# Mutations in a nanobody against a UspA family protein

The target was the nucleotide-binding universal stress UspA family protein from Rhodospirillales.

Target sequence: MPQDRVFLVVVDDSPEKAVALRYACLRVRKSGGRVALLRITEPPEMQEWAGIAALMQEERRQEAEQLLSALAAEVEEMTGALPLQLIREGDPVEEVLEVLAEDPRISILVLATATEGGPGPLTTALTGRHAGALRCPITLVPGGMTDAELDRVT

Starting nanobody sequence, numbered sequentially along the chain: QVQLVESGGGLVQAGGSLRLSCAVSGRTSDINSIGWFRQAPGKEREFVAGILVLIGYTYVADSAKGRFTISRDNAKNSVYLQMDSLKPEDTALYYCAAKLRNSPGPSREPESYAYWGQGTQVTVSS

Predicted complex (target, then binder):
Amino acid sequence: MPQDRVFLVVVDDSPEKAVALRYACLRVRKSGGRVALLRITEPPEMQEWAGIAALMQEERRQEAEQLLSALAAEVEEMTGALPLQLIREGDPVEEVLEVLAEDPRISILVLATATEGGPGPLTTALTGRHAGALRCPITLVPGGMTDAELDRVT
Amino acid sequence: QVQLVESGGGLVQAGGSLRLSCAVSGRTSDINSIGWFRQAPGKEREFVAGILVLIGYTYVADSAKGRFTISRDNAKNSVYLQMDSLKPEDTALYYCAAKLRNSPGPSREPESYAYWGQGTQVTVSS
């Protein structure tokens, strides 16, 4: 059995992604393994001219690469290892399920709850309608947890 | 390319509180972490606290645990050091510093930091 686990964190635009990242990094620092960062971009609208759609798609990919590179530096600072960096285009729920199916090294999906309102659409879908399609455990981290609280449970 | 300006220092009685601010400007996208360091007369500069700017994870020196809290206000591009239960031993010149993403090295070592403020004096009287 592999002794290294991969903790997948979905990097969206929500503020609570940082809590999921801190949780995953603390797990890796304390017990080994690796973080995987997944950024999912939305496809361009089909109504756009092909040239404009291609430019928008390239811009979205470059922004995702820059964001993941910056996060990767901070993940390496916390864990001592560079994370895996994955960029996908498509529906977030479908892409998460596909990544889990394609990479058997991924041991745990880490998500966080919002501090305002209910859980976001991805968390809702993966803990509800699509929960049966998950092939690995999901950890749901309350978005309001402090670093002291996270350190205690990791 | 990065400028750091500390403020909020002053004279306070032992047991009191003080909040330091670090205003960060320039090419902030290159910054990996912001740290607070202090230097007392006759001593070497020592790490106090630091924060990763995207993930938000914080590091606090053992001497400051339970008393000092570091935080960030993204809207103001500022990092704060809340200092509670101050002791005369906390008297020092306090600096904020920025560590860049392309600069390897431990976050607790001053040599890892590329940019420094000019410091703000904290004096804790008995």
């Amino acid at each position: 059995m592999p002794q290294d686990r991969v903790f997948l964190v979905v990097v969206d635009d929500s503020p609570e992604k940082a809590v999921a990242l801190r949780y995953a990094c603390l797990r890796v620092r304390k017990s080994g393994g690796r973080v995987a960062l997944l950024r999912i971009t939305e496809p361009p609208e089909m109504q756009e001219w092909a040239g404009i759609a291609a430019l928008m798609q390239e811009e979205r990919r470059q922004e995702a690469e820059q964001l993941l590179s910056a996060l990767a530096a901070e993940v390496e600072e916390m864990t001592g290892a560079l994370p895996l960096q994955l960029i996908r285009e498509g529906d977030p729920v479908e892409e998460v399920l596909e990544v889990l199916a394609e990479d058997p090294r991924i041991s745990i999906l880490v998500l966080a709850t919002a501090t305002e309102g209910g859980p976001g659409p991805l968390t809702t879908a993966l803990t509800g309608r699509h929960a049966g399609a998950l092939r690995c455990p999901i950890t749901l981290v309350p978005g309001g947890m402090t670093d002291a609280e996270l350190d205690r449970v990791t | 390319q990065v400028q750091l300006v500390e403020s909020g220092g002053g004279l306070v009685q032992a047991g009191g509180s003080l909040r330091l601010s670090c205003a960060v400007s320039g090419r902030t996208s290159d910054i990996n972490s912001i740290g607070w360091f202090r230097q007392a007369p006759g001593k070497e500069r020592e790490f106090v606290a630091g924060i990763l700017v995207l993930i938000g994870y914080t590091y606090v020196a053992d001497s400051a645990k339970g008393r000092f809290t570091i935080s960030r206000d993204n809207a103001k591009n500022s990092v704060y050091l809340q200092m509670d239960s101050l002791k005369p031993e906390d008297t020092a010149l306090y600096y904020c510093a920025a560590k860049l993403r392309n600069s390897p090295g431990p976050s607790r070592e001053p040599e890892s930091y590329a940019y420094w403020g000019q410091g703000t004096q904290v004096t804790v009287s008995s």

All structures and outcomes were computed predictions, and none was confirmed by experiment.

1. The first design introduced R101M into the starting nanobody, the initial baseline. In CDR3, Arg101 had formed a salt bridge with target Glu74, hydrogen-bonded to the Ala70 backbone and rested against Ala70 and Ala73. Predicted recognition of the target was poorer. Methionine kept only the Ala70 packing, suggesting that arginine's charged, hydrogen-bonding tip mattered.

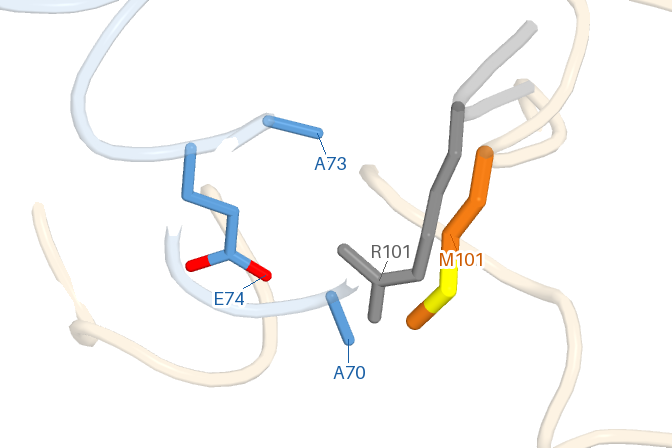
R101M near target Ala70, Ala73 and Glu74, with the old side chain gray, the new one orange and target residues blue. In every panel, a dashed line is a polar contact in that particular model; the discussion ignores those that don't recur across predictions.

2. L54Y altered a CDR2 leucine that lay against target Ala70, Leu71 and Glu74 and bonded to Glu74 through its backbone. The mutation was predicted to make the binder far less potent than the baseline. No reliable binding arrangement emerged, possibly because the larger, rigid tyrosine fitted poorly against this helix.

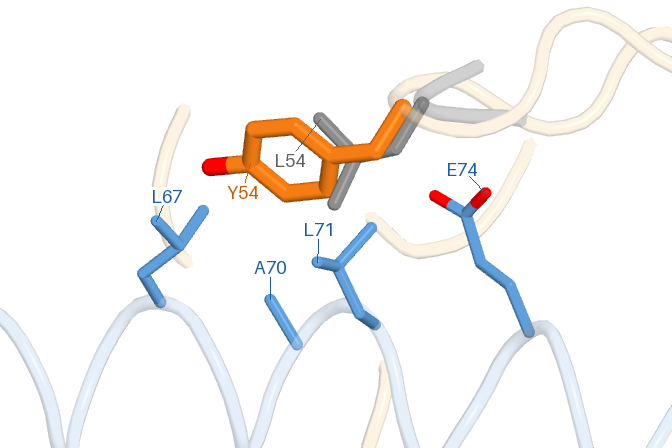
L54Y with target Leu67, Ala70, Leu71 and Glu74.

3. Y57D+G105D+S107R spanned CDR2 and CDR3. Binder Tyr57 had contacted target Arg22, Leu26, Arg29, Met78 and Asp147, with a hydrogen bond to Arg29. Binder Gly105 had no regular partner, and Ser107 hydrogen-bonded to target Glu77. Computed binding strength was far below the baseline, and the binder's placement was uncertain. Losing the broad aromatic contact was a plausible cause, although the mutations were not separated.

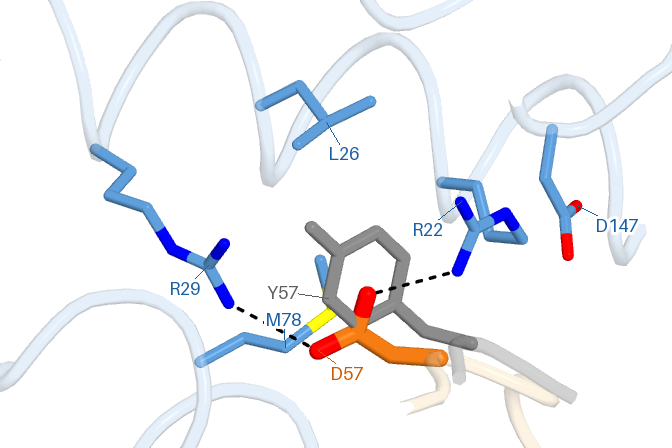
Y57D with target Arg22, Leu26, Arg29, Met78 and Asp147.

4. L52S replaced a CDR2 leucine nestled against target Glu74, Glu77 and Met78. Its predicted effect on binding was strongly unfavorable. The complex could not be modelled with confidence; small, polar serine probably failed to cover Met78 and the nonpolar stems of the two glutamates.

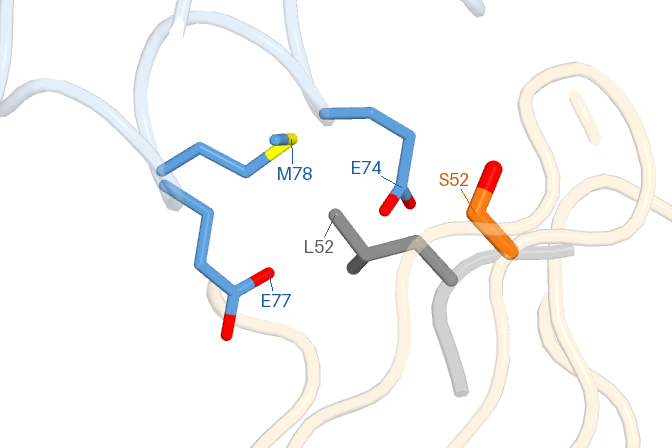
L52S with target Glu74, Glu77 and Met78.

5. S107A removed the hydroxyl from the CDR3 serine that hydrogen-bonded to target Glu77. Carrying it, the modelled complex appeared more stable, and this design became the baseline. Alanine only grazed Glu77, so the contacts did not explain the gain.

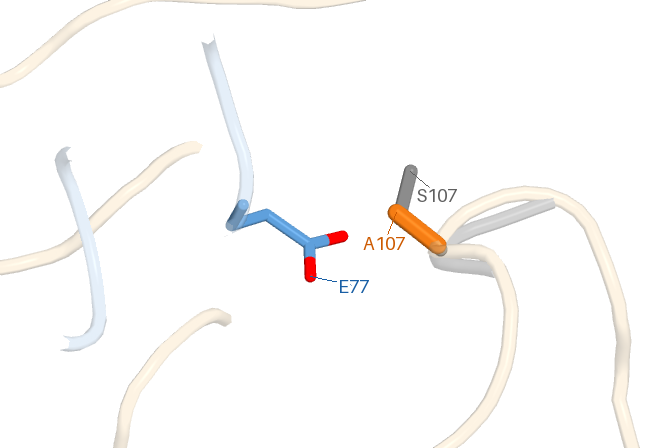
S107A beside target Glu77.

6. I31E+I55D+Y57M altered CDR1 and CDR2. Binder Ile31 had lightly touched target Glu74. Binder Ile55 sat among target Leu21, Arg22, Glu74 and Val75, its backbone bonding to Arg22 and Glu74, while binder Tyr57 covered the patch around target Leu26. Predicted recognition was far poorer than for the baseline, with no dependable arrangement. Placing aspartate beside hydrophobic residues and Glu74 may have been costly, but the other mutations could have contributed.

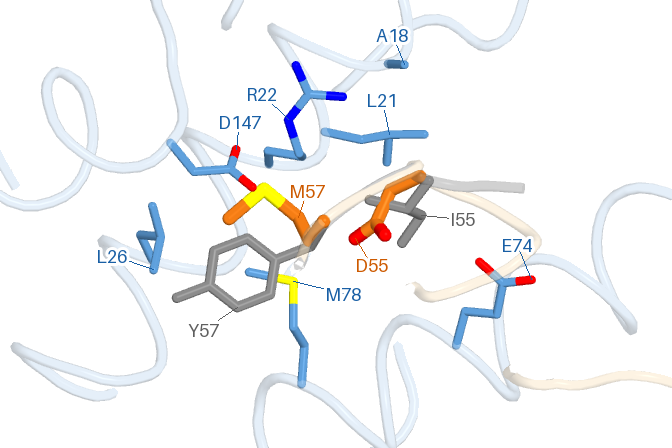
I55D and Y57M laid onto the earlier design's pose, with target Leu21, Arg22, Leu26, Glu74 and Met78.

7. I55L exchanged the same isoleucine, lodged between two target helices, for its isomer. The binder was predicted to be about as potent as the baseline, which was retained. Leucine lost the packing against target Arg22 but kept Leu21, Glu74, Val75 and both backbone hydrogen bonds. Similar hydrophobic bulk apparently sufficed.

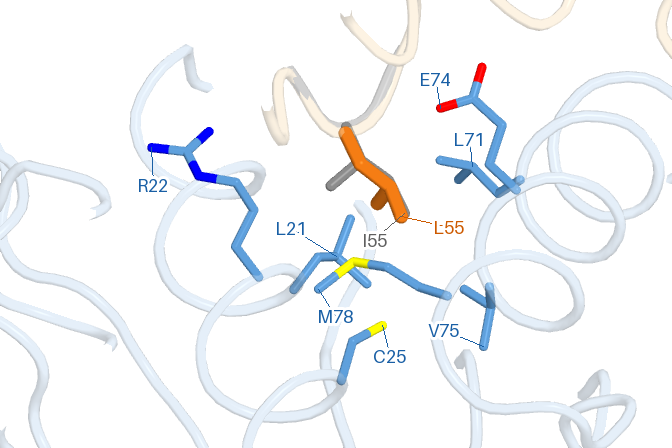
I55L with target Leu21, Arg22, Glu74 and Val75.

8. N32H changed a CDR1 asparagine that skimmed target Ala70, Ala73, Glu74 and Glu77. Computed binding strength seemed level with the baseline, and the mutation was not adopted. Histidine packed against Ala73, Glu74 and Glu77 and hydrogen-bonded to the Ala73 backbone. Binder Ile55 and Ala107 gained packing with target Met78 and Glu77, respectively. However, binder Lys99 lost its salt bridge to target Glu77, and binder Arg101 its hydrogen bond to target Ala70, perhaps cancelling the gains.

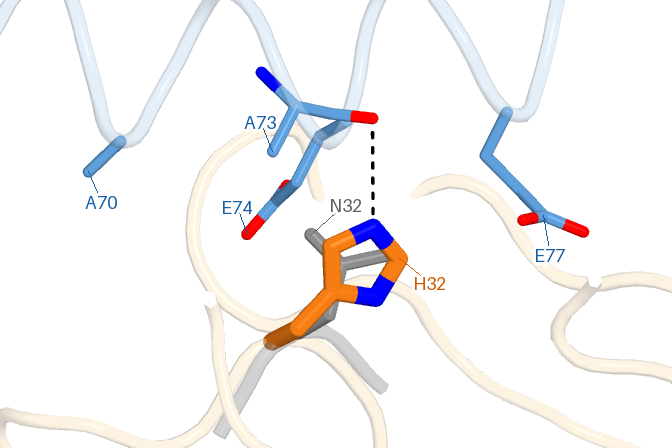
N32H with target Ala70, Ala73, Glu74 and Glu77.

9. I55T placed threonine where binder Ile55 met target Leu21, Arg22, Glu74 and Val75. The predicted effect on binding was strongly unfavorable, and no trustworthy complex was obtained. Threonine shares isoleucine's branching but is smaller and polar. Since leucine was tolerated, nonpolar volume seemed more important than branching.

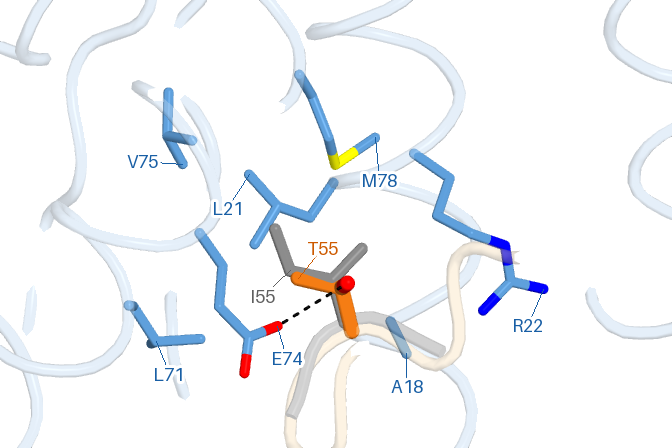
I55T with target Leu21, Arg22, Glu74 and Val75.

10. N32S+L54M+K99D involved all three binder loops. Asn32 had made only glancing contacts, Leu54 lay against target Ala70, Leu71 and Glu74, and binder Lys99 formed a salt bridge with target Glu77. The modelled complex appeared less stable than the baseline. In the binder, Met54 preserved leucine's contacts, Ser32 brushed target Glu74, and Asp99 found no consistent partner. Reversing the charge near Glu77 was a likely, though not isolated, cause.

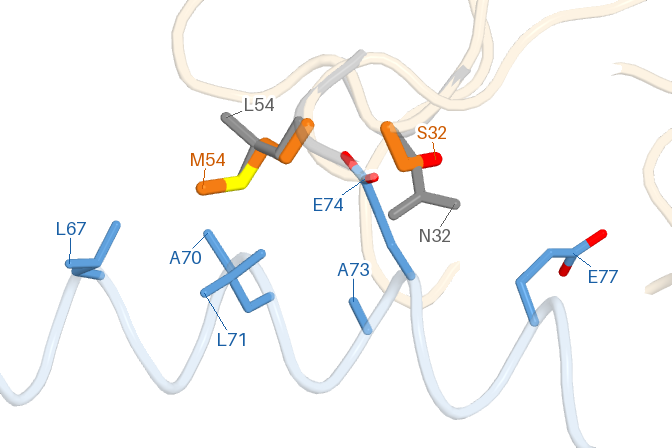
L54M and N32S with target Ala70, Leu71, Glu74 and Glu77.

11. L52A+I55E+R101V replaced three binder residues surrounding target Glu74. Leu52 had also reached target Glu77 and Met78, Ile55 had bridged two target helices, and Arg101 had supplied a salt bridge to Glu74. Predicted recognition was far poorer, and the binder could not be placed reliably. Reduced packing, an acid in a hydrophobic site and the missing salt bridge could each have contributed.

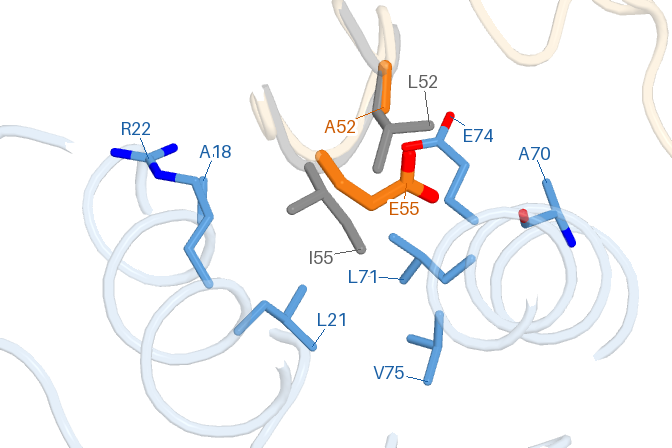
I55E and L52A laid onto the earlier design's pose, with target Leu21, Arg22, Glu74 and Val75.

12. V53M lengthened a CDR2 residue whose only contact was a hydrogen bond from its backbone to target Glu74. The mutation was predicted to render the binder more potent, and it joined S107A in the baseline. Methionine kept that bond and added no contact, leaving the improvement unexplained.

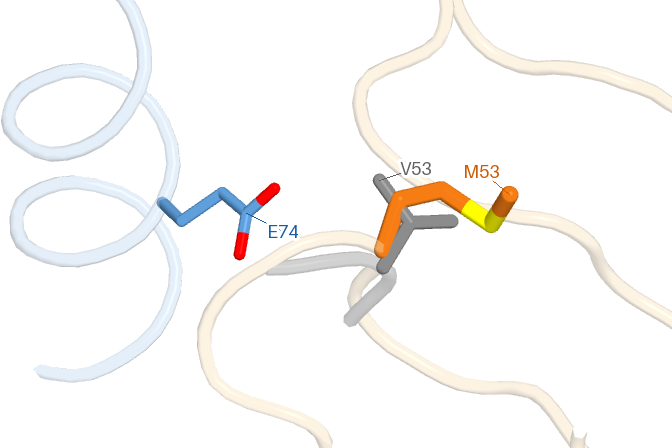
V53M beside target Glu74.

13. L52K put a positive charge where binder Leu52 packed against target Glu74, Glu77 and Met78. Computed binding strength was far lower than for the baseline, with no well-defined complex. Despite the neighboring acids, lysine fared poorly, as serine had, which suggested a need for nonpolar packing here.

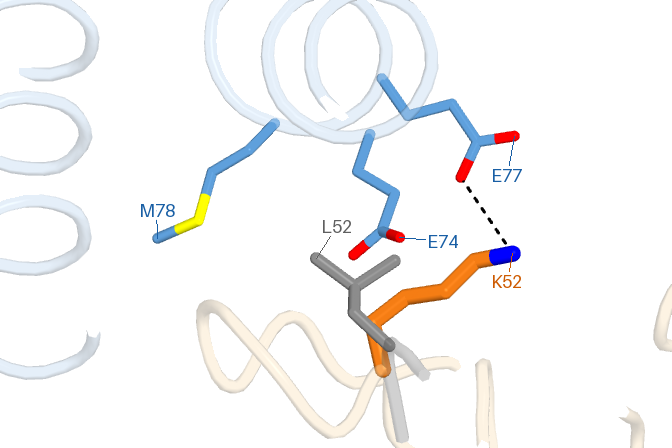
L52K with target Glu74, Glu77 and Met78.

14. I55L recurred on the baseline containing Met53, where binder Ile55 still contacted target Leu21, Arg22, Glu74 and Val75. Its predicted effect on binding was essentially null, and the baseline stood. Leucine again gave up only the Arg22 packing, consistent with the isomers being interchangeable here.

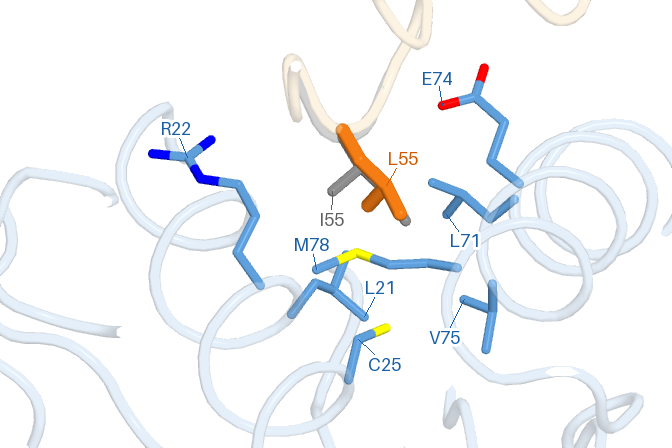
I55L with target Leu21, Arg22, Glu74, Val75 and Met78.

15. R101G removed the CDR3 side chain that paired with target Glu74 and both packed against and hydrogen-bonded to Ala70. The modelled complex appeared far less stable than the baseline. Glycine scarcely reached target Ala73, and binder Lys99 lost its salt bridge to target Glu77. Unlike methionine, glycine kept no Ala70 packing and may also have loosened the loop.

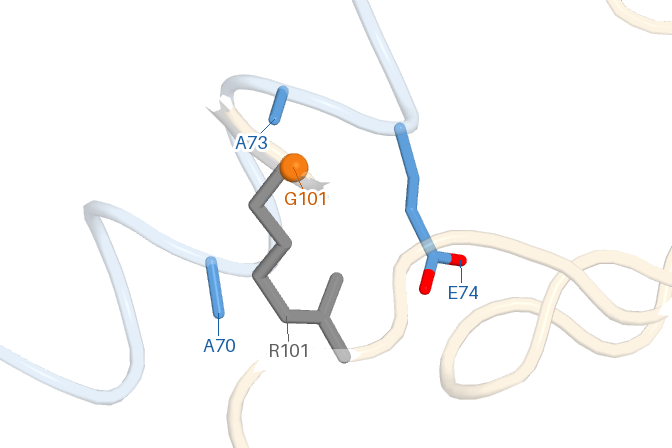
R101G with target Ala70, Ala73 and Glu74.

16. S33R enlarged a CDR1 serine in marginal contact with target Glu77. Predicted recognition was far poorer. Arginine formed a salt bridge with Glu77, but the binder shifted. Its Asn32 and Gly56 gained hydrogen bonds to target Glu74 and Arg22, respectively, and its Ile55 reached target Met78. Meanwhile, binder Leu52 left target Glu77 and Met78, and binder Met53 lost its backbone bond to Glu74. Unseating these CDR2 contacts probably outweighed the additions.

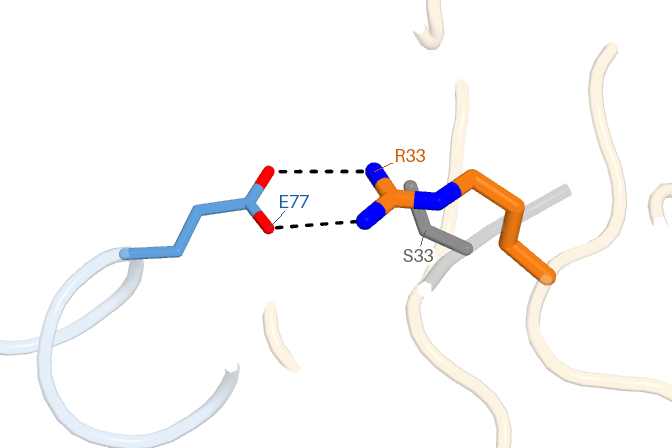
S33R beside target Glu77.

17. N32H+I55L+Y59I altered CDR1 and CDR2. In this baseline, binder Asn32 hydrogen-bonded to target Glu77, Ile55 occupied its site between the target helices, and Tyr59 lightly touched target Arg29, Glu77 and Met78. Computed binding strength was higher, and all three mutations entered the baseline. Binder His32 packed against target Ala73, Glu74 and Glu77 and bonded to the Ala73 backbone. Binder Leu55 traded packing with target Arg22 for Met78. At target Glu77, the binder's Ile59 made slight contact, its Ala107 gained packing and its Lys99 lost the salt bridge. Broader packing may have helped, but no single mutation could be credited: N32H and I55L had been neutral individually, and Y59I was never tested alone.

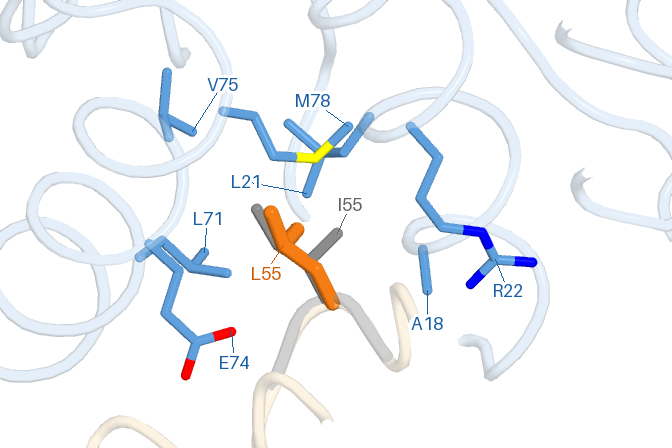
I55L with target Leu21, Arg22, Glu74, Val75 and Met78.

18. L54R+R101Y+G105Y altered CDR2 and CDR3. Binder Leu54 had lain against target Ala70, Leu71 and Glu74, binder Arg101 had engaged Ala70 and Glu74, and binder Gly105 had grazed target Glu77. Computed binding strength was far below the baseline. None of the new residues held a consistent contact, binder Met53 lost its bond to target Glu74, and binder Leu55 left target Met78. Removing two anchors together probably undermined the interface, although individual effects were unresolved.

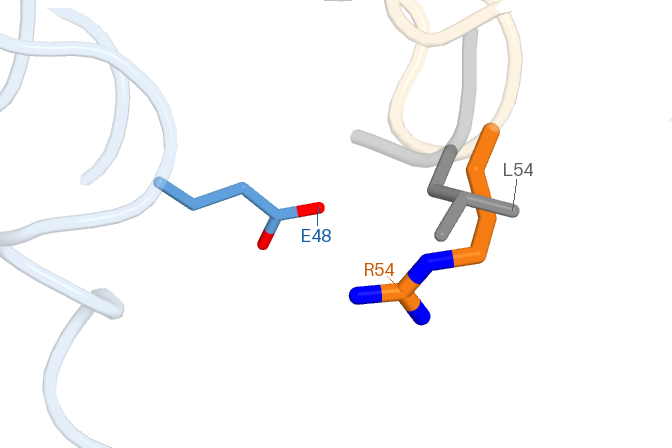
L54R with target Glu48, the old binder laid onto the new pose.

Design 17, carrying N32H+V53M+I55L+Y59I+S107A, was the best overall. It was predicted to bind far better than the starting nanobody, through a confidently modelled interface.

Final sequence: QVQLVESGGGLVQAGGSLRLSCAVSGRTSDIHSIGWFRQAPGKEREFVAGILMLLGYTIVADSAKGRFTISRDNAKNSVYLQMDSLKPEDTALYYCAAKLRNSPGPAREPESYAYWGQGTQVTVSS

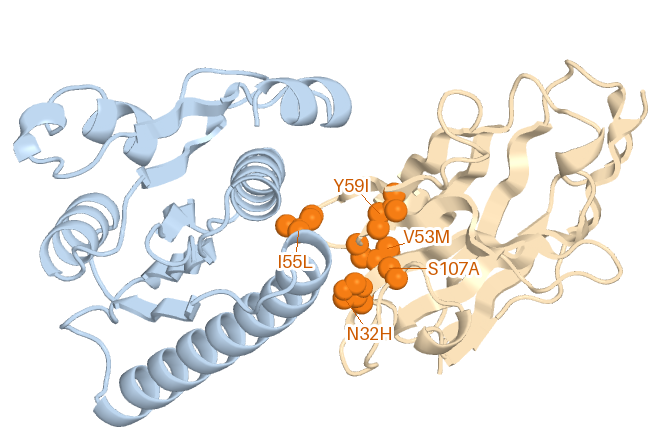
The final complex, with the target pale blue, the binder pale orange and side chains that differ from the start as orange spheres.

Overall, the predictions favored a hydrophobic CDR2 seated on the target helices bearing Leu21 to Arg29 and Ala70 to Met78, with the backbone of binder residues 53 to 55 hydrogen-bonded to target Glu74. On the binder, they favored leucine at 52 and 54, leucine or isoleucine at 55, and arginine at 101 to pair with Glu74. Binder Tyr57 provided broad aromatic packing and a hydrogen bond to target Arg29, although it was only replaced alongside other mutations. Methionine at 53 and alanine at 107 each improved predicted binding for unclear reasons, while histidine at 32 and isoleucine at 59 were favored only as part of a combination.

The predictions disfavored polar or charged side chains at binder positions 52 and 55, tyrosine at 54, arginine at 33 and loss of Arg101. Preserving CDR2 packing appeared to matter more than pairing a charge with target Glu77, which had no salt bridge to the binder in the best design.